Q: Which surface of the target, a GIY-YIG domain-containing protein, does this minibinder cover?

The target sequence: MHFVYIVRCADGTLYTGYALDPDERVKVHNSGRGAHYTAGRRPVCLVYSESFATKSAALRREHRLKRCTRAQKQALISTAGRD

The starting binder: QNMARYPGLSKRMFRRLNKAADAAIELINDFGIESPRKVQRIFEGFFKAMAKEHGIKETPKKRNAYMAMAREKYAAR

Backbone model:
Amino acid sequence: MHFVYIVRCADGTLYTGYALDPDERVKVHNSGRGAHYTAGRRPVCLVYSESFATKSAALRREHRLKRCTRAQKQALISTAGRD
Amino acid sequence: QNMARYPGLSKRMFRRLNKAADAAIELINDFGIESPRKVQRIFEGFFKAMAKEHGIKETPKKRNAYMAMAREKYAAR
Repeated sequence: MHFVYIVRCADGTLYTGYALDPDERVKVHNSGRGAHYTAGRRPVCLVYSESFATKSAALRREHRLKRCTRAQKQALISTAGRD
Repeated sequence: QNMARYPGLSKRMFRRLNKAADAAIELINDFGIESPRKVQRIFEGFFKAMAKEHGIKETPKKRNAYMAMAREKYAAR
């Protein structure tokens, strides 16, 4: 499976990414070996993930998420995994 | 847009609430959100974001008008 995810950084900002394993990717971010953006804003925590059968579908969704405003991302986060 | 259903709202307030409802529907459609509970959370999030952006006091009258607009748009999609 291919995942699109959002992490919340220590400064409250949100970072959107793609991974085959979001939980492992978060560990990489928190080790400082992830993205430059997250390395300076550790610790980060996973707040949203969505799975896809293909990489192309996941990358299209990642692109769509990167165009979302913070308010739109927060709305999506509020629906994720909490019923 | 039926402004006559909401006679206690200014034109500016009606347009802001209606625009926020449109944006919520766009997100719901783009992300394939189908759960009524999740749809409701998105509606609420967009109302709060609009109120914060414009420095608007949240009142039951504004919230109820917004929710009616959003639910009507959702039903018509």

A: A mostly helical patch from target R61 to D83. On the binder's first helix, F31 rests against target R61, R64, L65, C68 and L76, and D30 forms a salt bridge with target R64. Its second helix covers target Q72, A75, T79 and D83. All structures and outcomes here are computed predictions, not measurements.

Q: Take F to M at position 31, I to V at position 42 and F to H at position 46. Beneficial, detrimental or neutral?

A: Detrimental, as predicted. The template, meaning the best design so far, sets F31 in the patch around target L65, I42 on target T79, and F46 on target Q72 and A75. The variant has no reliable placement, and no single swap can be blamed.

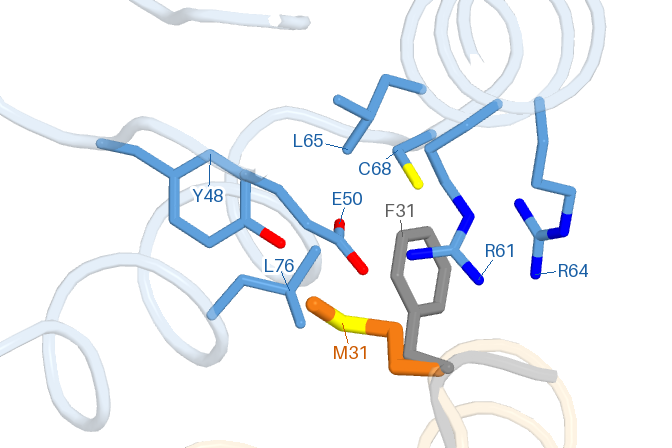
F to M at position 31, overlaid on the template's pose, with the old side chain gray, the new one orange, and target residues including L65, C68 and L76 blue. Each close-up shows one of several predicted models, with close polar atoms joined by dashes; some don't hold up in repeat predictions, and the text doesn't count them.

Q: What verdict would you give F to D at position 31?

A: Unfavourable; predicted binding goes down. No dependable complex emerges. A short, charged aspartate probably cannot replace a ring against the target's nonpolar L65 and L76, even with arginines nearby.

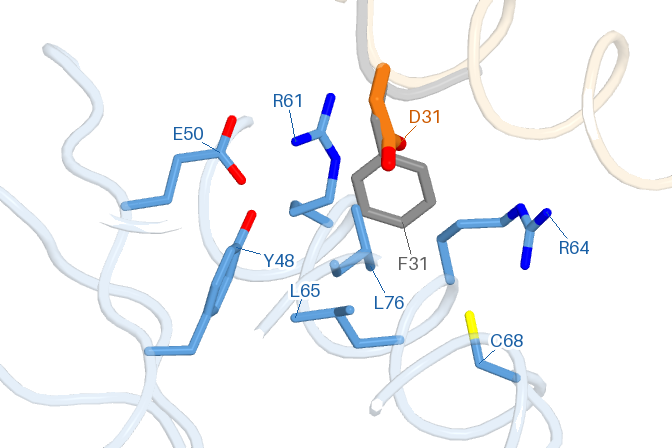
F to D at position 31, overlaid on the template's pose beside target R61, R64 and L65.

Q: Predict the consequence of F to L at position 31 with K to E at position 38.

A: Weaker engagement is expected. The new contacts are uncertain. Leucine offers the target less surface than the ring, and the second swap reverses the charge beside target T79; either could matter.

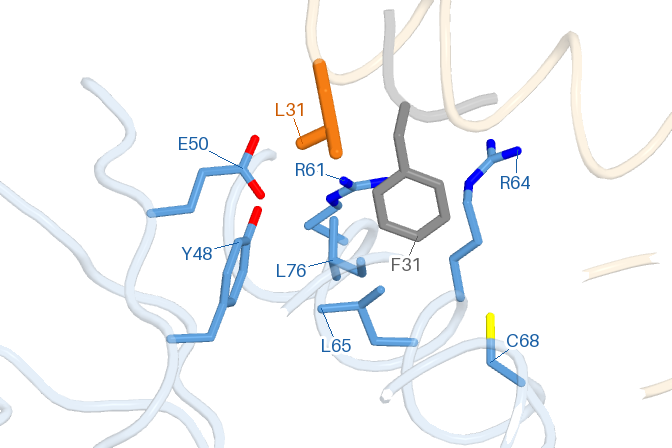
F to L at position 31, with target L65, C68 and L76.

Q: Would F to E at position 31 be preferred over the template?

A: No, the template is predicted to bind better. Glutamate could in principle pair with target R61 or R64, but no clear binding mode appears. As with aspartate, charge seems a poor exchange for nonpolar contact.

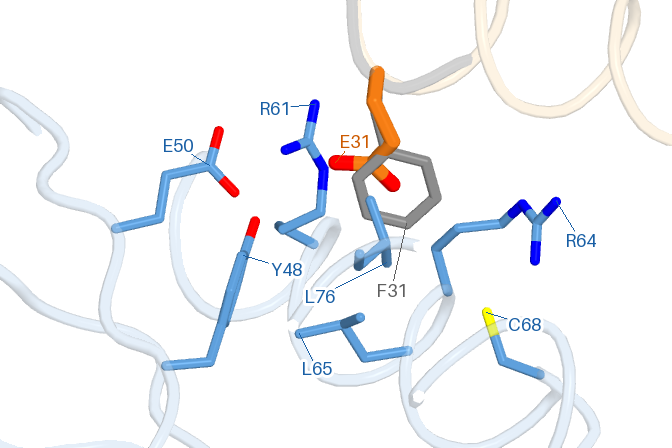
F to E at position 31, overlaid on the template's pose near target R61 and R64.

Q: Is binding worse or better with L to G at position 27 and F to L at position 31?

A: Worse, in the prediction. Binder L27, on the first helix, only grazes target R64, C68, Q72, A75 and L76. The variant's placement is unresolved; shrinking two neighbouring side chains may thin the nonpolar face, and glycine may loosen the helix.

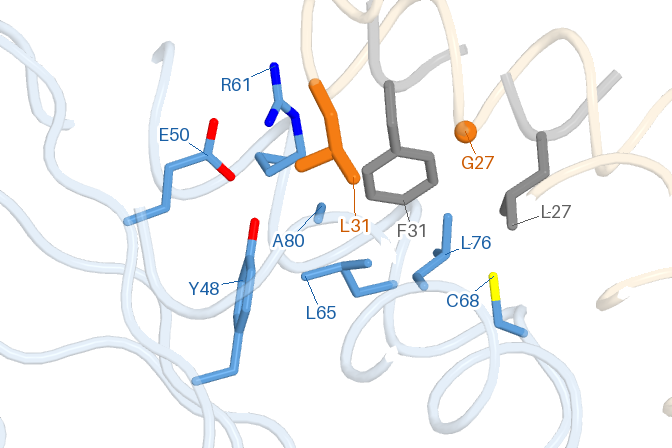
L to G at position 27 and F to L at position 31, with target L65, C68 and L76.

Q: Choose a label for L to Y at position 27: beneficial, detrimental or neutral.

A: Detrimental, by the computation. Leucine's light contacts need not mean there is room for a large ring. Crowding is only a guess, though, since the variant cannot be placed with confidence.

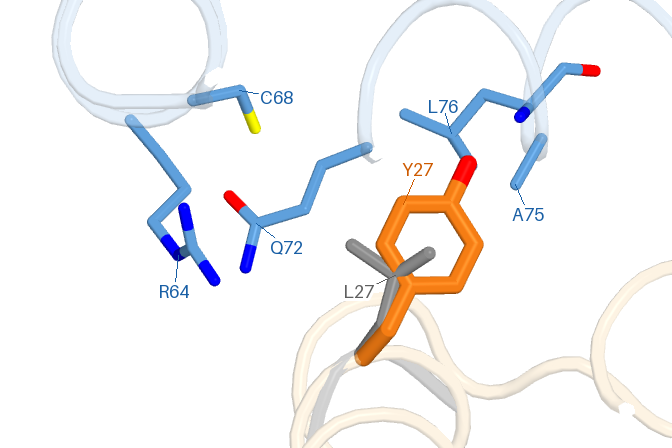
L to Y at position 27, overlaid on the template's pose near target C68, Q72 and L76.

Q: What is your verdict on A to G at position 23 with G to A at position 45?

A: Strongly favourable; predicted binding rises a lot. Position 23, on the first helix, has no lasting target contact before or after. On the second helix, A45 reaches target A75, which glycine did not, and binder I42 now meets it too. The methyl group may fill a gap and steady the helix, but this design cannot divide the credit. Both swaps enter the template.

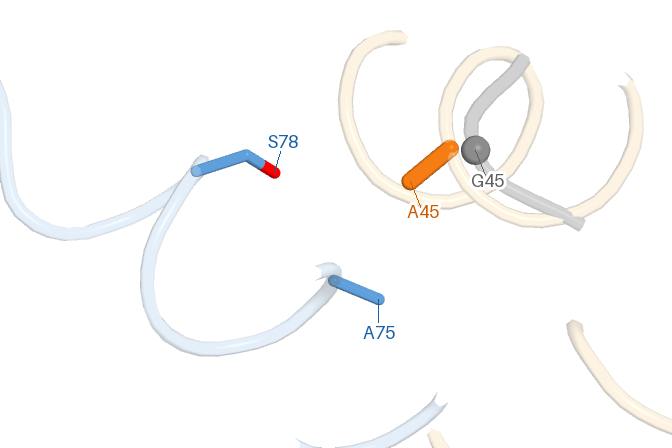
G to A at position 45, with target A75 and S78.

Q: What follows from F to Y at position 31, K to E at position 38 and F to W at position 46?

A: Much weaker engagement is predicted. The swaps add a hydroxyl to the ring facing target L65, put an acid where lysine met target T79 and D83, and enlarge the ring over target Q72 and A75. Without a trustworthy complex, their effects remain unclear.

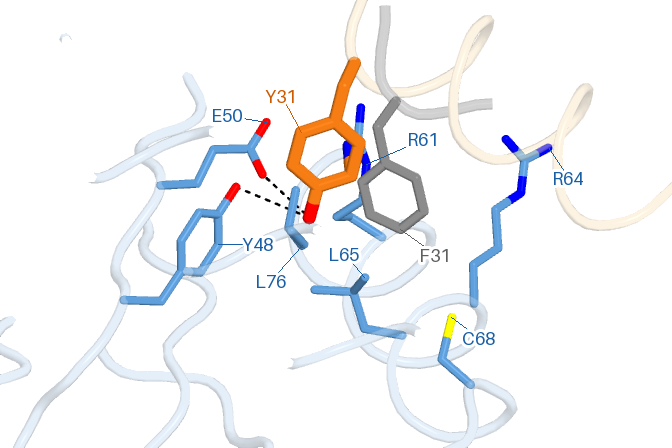
F to Y at position 31, with target R61, L65 and L76.

Q: Would K to L at position 38 with I to A at position 42 beat the template?

A: No, the template's modelled binding is far better. Its K38 touches target T79 and D83, and its I42 target A75 and T79. The variant finds no convincing fit, perhaps from losing a positive charge near an acid, isoleucine's bulk, or both.

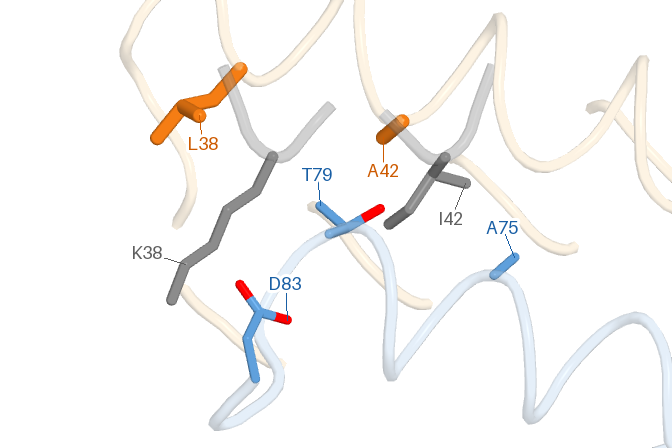
K to L at position 38 and I to A at position 42, with target A75, T79 and D83.

Q: Worse or better with K to T at position 38, A to Y at position 45 and F to N at position 46?

A: Far worse, as computed. All three alter the second helix's contact face, and the new arrangement is undetermined. Tyrosine may be too large where alanine meets target A75, but the other swaps could also contribute.

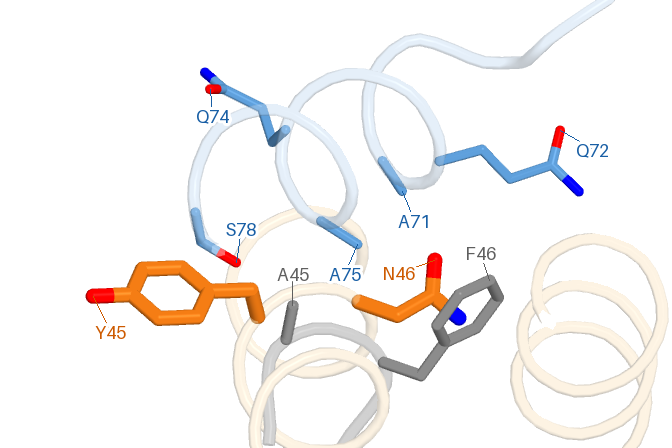
A to Y at position 45 and F to N at position 46, with target A71, Q72 and A75.

Q: Which label fits F to H at position 46 alone?

A: Beneficial, with a large predicted gain. Histidine keeps the contacts with target Q72 and A75 and adds A71. Binder E26 and the backbone of binder G23 now hydrogen-bond to target Q72, and E26 forms a salt bridge with target R64. A smaller, polar ring may let both helices settle around that glutamine. This swap lost earlier, with companions and on another template; now it is carried forward.

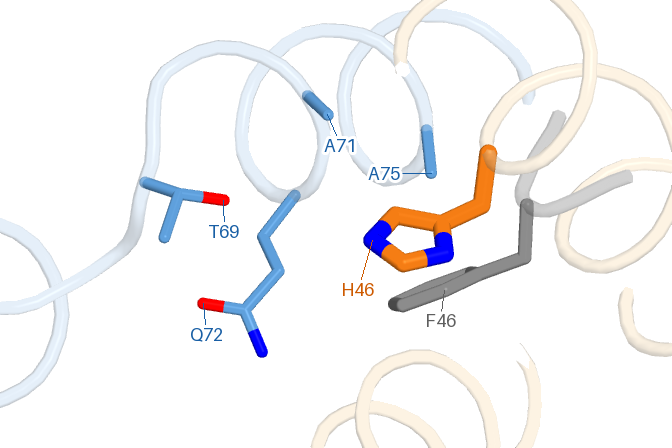
F to H at position 46, with target A71, Q72 and A75.

Q: Your verdict on M to P at position 3, A to S at position 4 and S to P at position 35?

A: Favourable; modelled binding goes up. These loop positions make no consistent target contact before or after, while binder K38 loses target T79 and binder I42 loses target A75. The contacts do not explain the gain, though prolines may stiffen the loops. All three join the template.

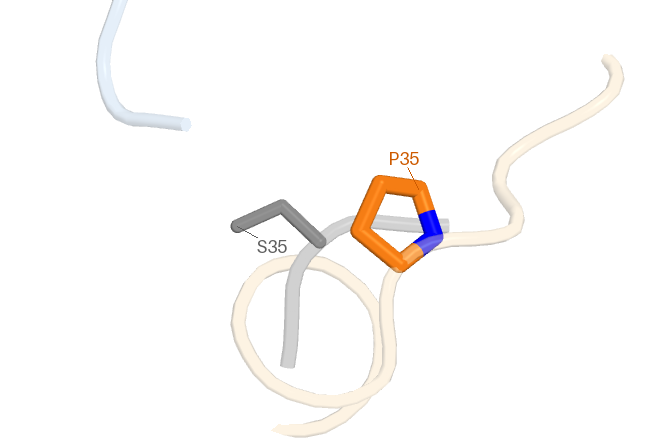
S to P at position 35, with no target residue near enough to draw.

Q: Predict the effect of returning G to A at position 23.

A: Weaker engagement is expected. The backbone hydrogen bond to target Q72 survives, and binder K38 and I42 regain their lost contacts. However, binder H46 leaves target A71 and A75, and binder A49 leaves target Q74. The methyl group may shift how the helices sit. Glycine stays.

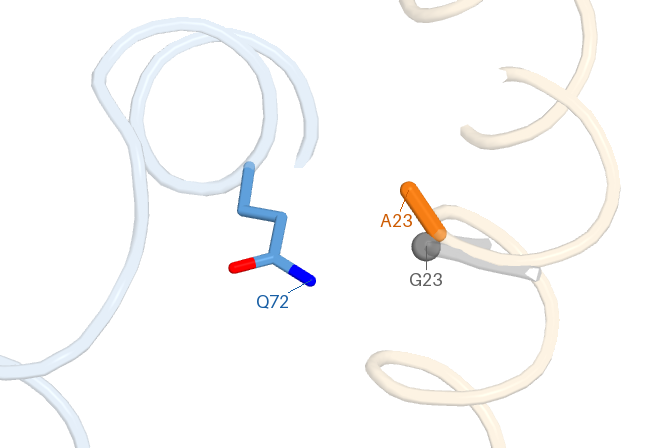
G to A at position 23, with target Q72.

Q: Would D to K at position 30 with A to W at position 49 be preferred?

A: No, the template is expected to bind far better. Lysine puts a positive charge where aspartate paired with target R64, and tryptophan adds bulk where alanine met target A71 and Q74. Repulsion or crowding could explain why no credible complex appears.

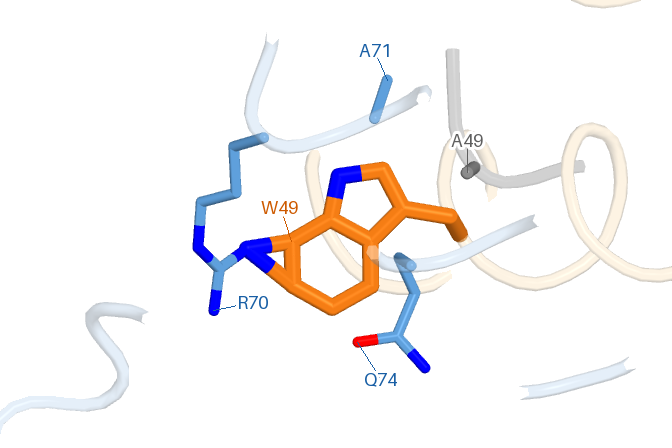
A to W at position 49, with target R70, A71 and Q74.

Q: Is binding worse or better with A to G at position 45 and M to E at position 50?

A: Much worse, in the model. Glycine only brushes target A75, where alanine sat snugly. Glutamate contacts target A71 more than methionine did, but binder F31 loses target R64. The missing methyl is a plausible cause, though not an isolated one.

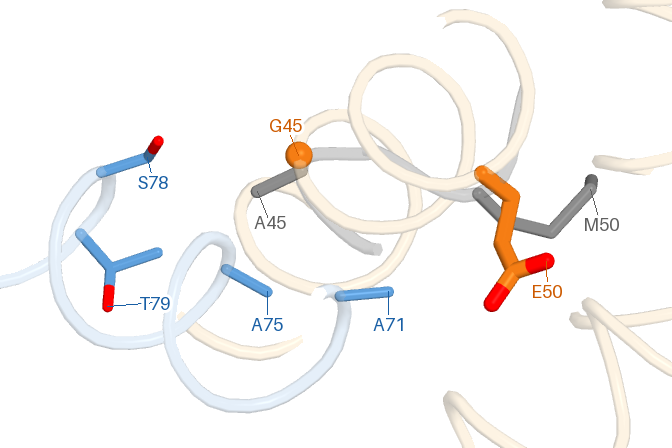
A to G at position 45 and M to E at position 50, with target A71 and A75.

Q: How would you label I to M at position 33 with R to E at position 37?

A: Detrimental, by a wide predicted margin. Faint contacts from binder loop residue I33 to target L76, and binder R37 to target D83, disappear. The first helix seems to shift: its L27 and N29 gain hydrogen bonds to target R61 and E50 respectively, but its D30 stops resting on target R64, and its F31 leaves both arginines. Binder E34 also lands near the like-charged target E50.

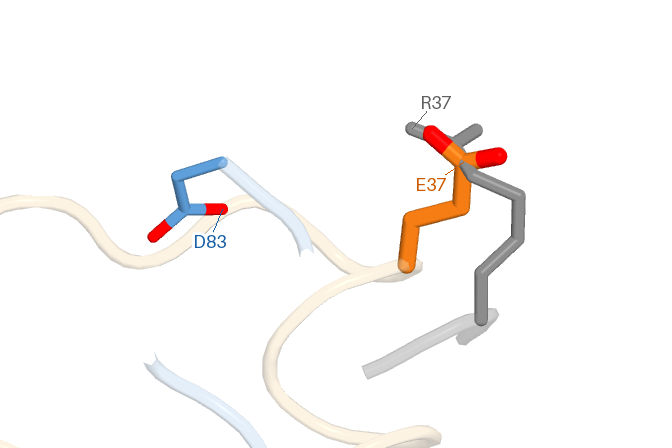
R to E at position 37, with target D83.

Q: Which design comes out best overall?

A: The template carrying P3, S4, G23, P35, A45 and H46. Its interface is confidently modelled, and its predicted binding is far better than the start's.

Its sequence: QNPSRYPGLSKRMFRRLNKAADGAIELINDFGIEPPRKVQRIFEAHFKAMAKEHGIKETPKKRNAYMAMAREKYAAR

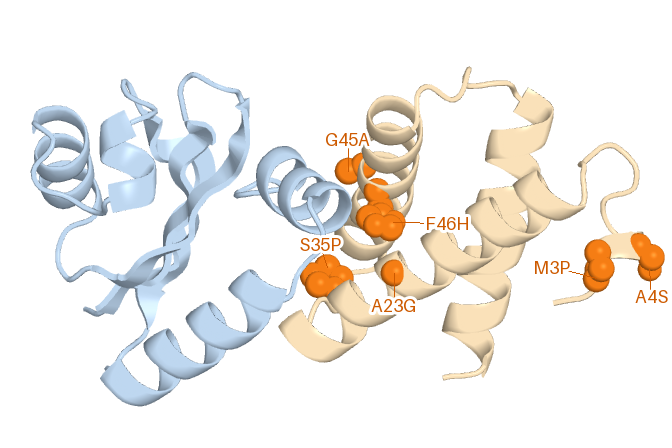
The whole final complex, target pale blue and binder pale orange, with side chains that differ from the start as orange spheres.

Q: What does this target want from a binder?

A: On the binder's first helix, the predictions favor phenylalanine at 31 against the target's nonpolar patch and flanking arginines, leucine at 27 on target Q72 and L76, and an acid at 30 for target R64. Binder G23 and E26 supply hydrogen bonds to target Q72.

On the second helix, they favor histidine at 46 and small side chains at 45 and 49, close against the target's A71 to A75 stretch. Binder I42 covers target T79, and binder R41 pairs with target D83 despite lying near target R82.

They disfavor acids at binder position 31, tyrosine at 27 and alanine at 23. Bulk at 45 or 49 and charge reversals at 30, 37 or 38 also look risky, though that evidence comes only from combined swaps.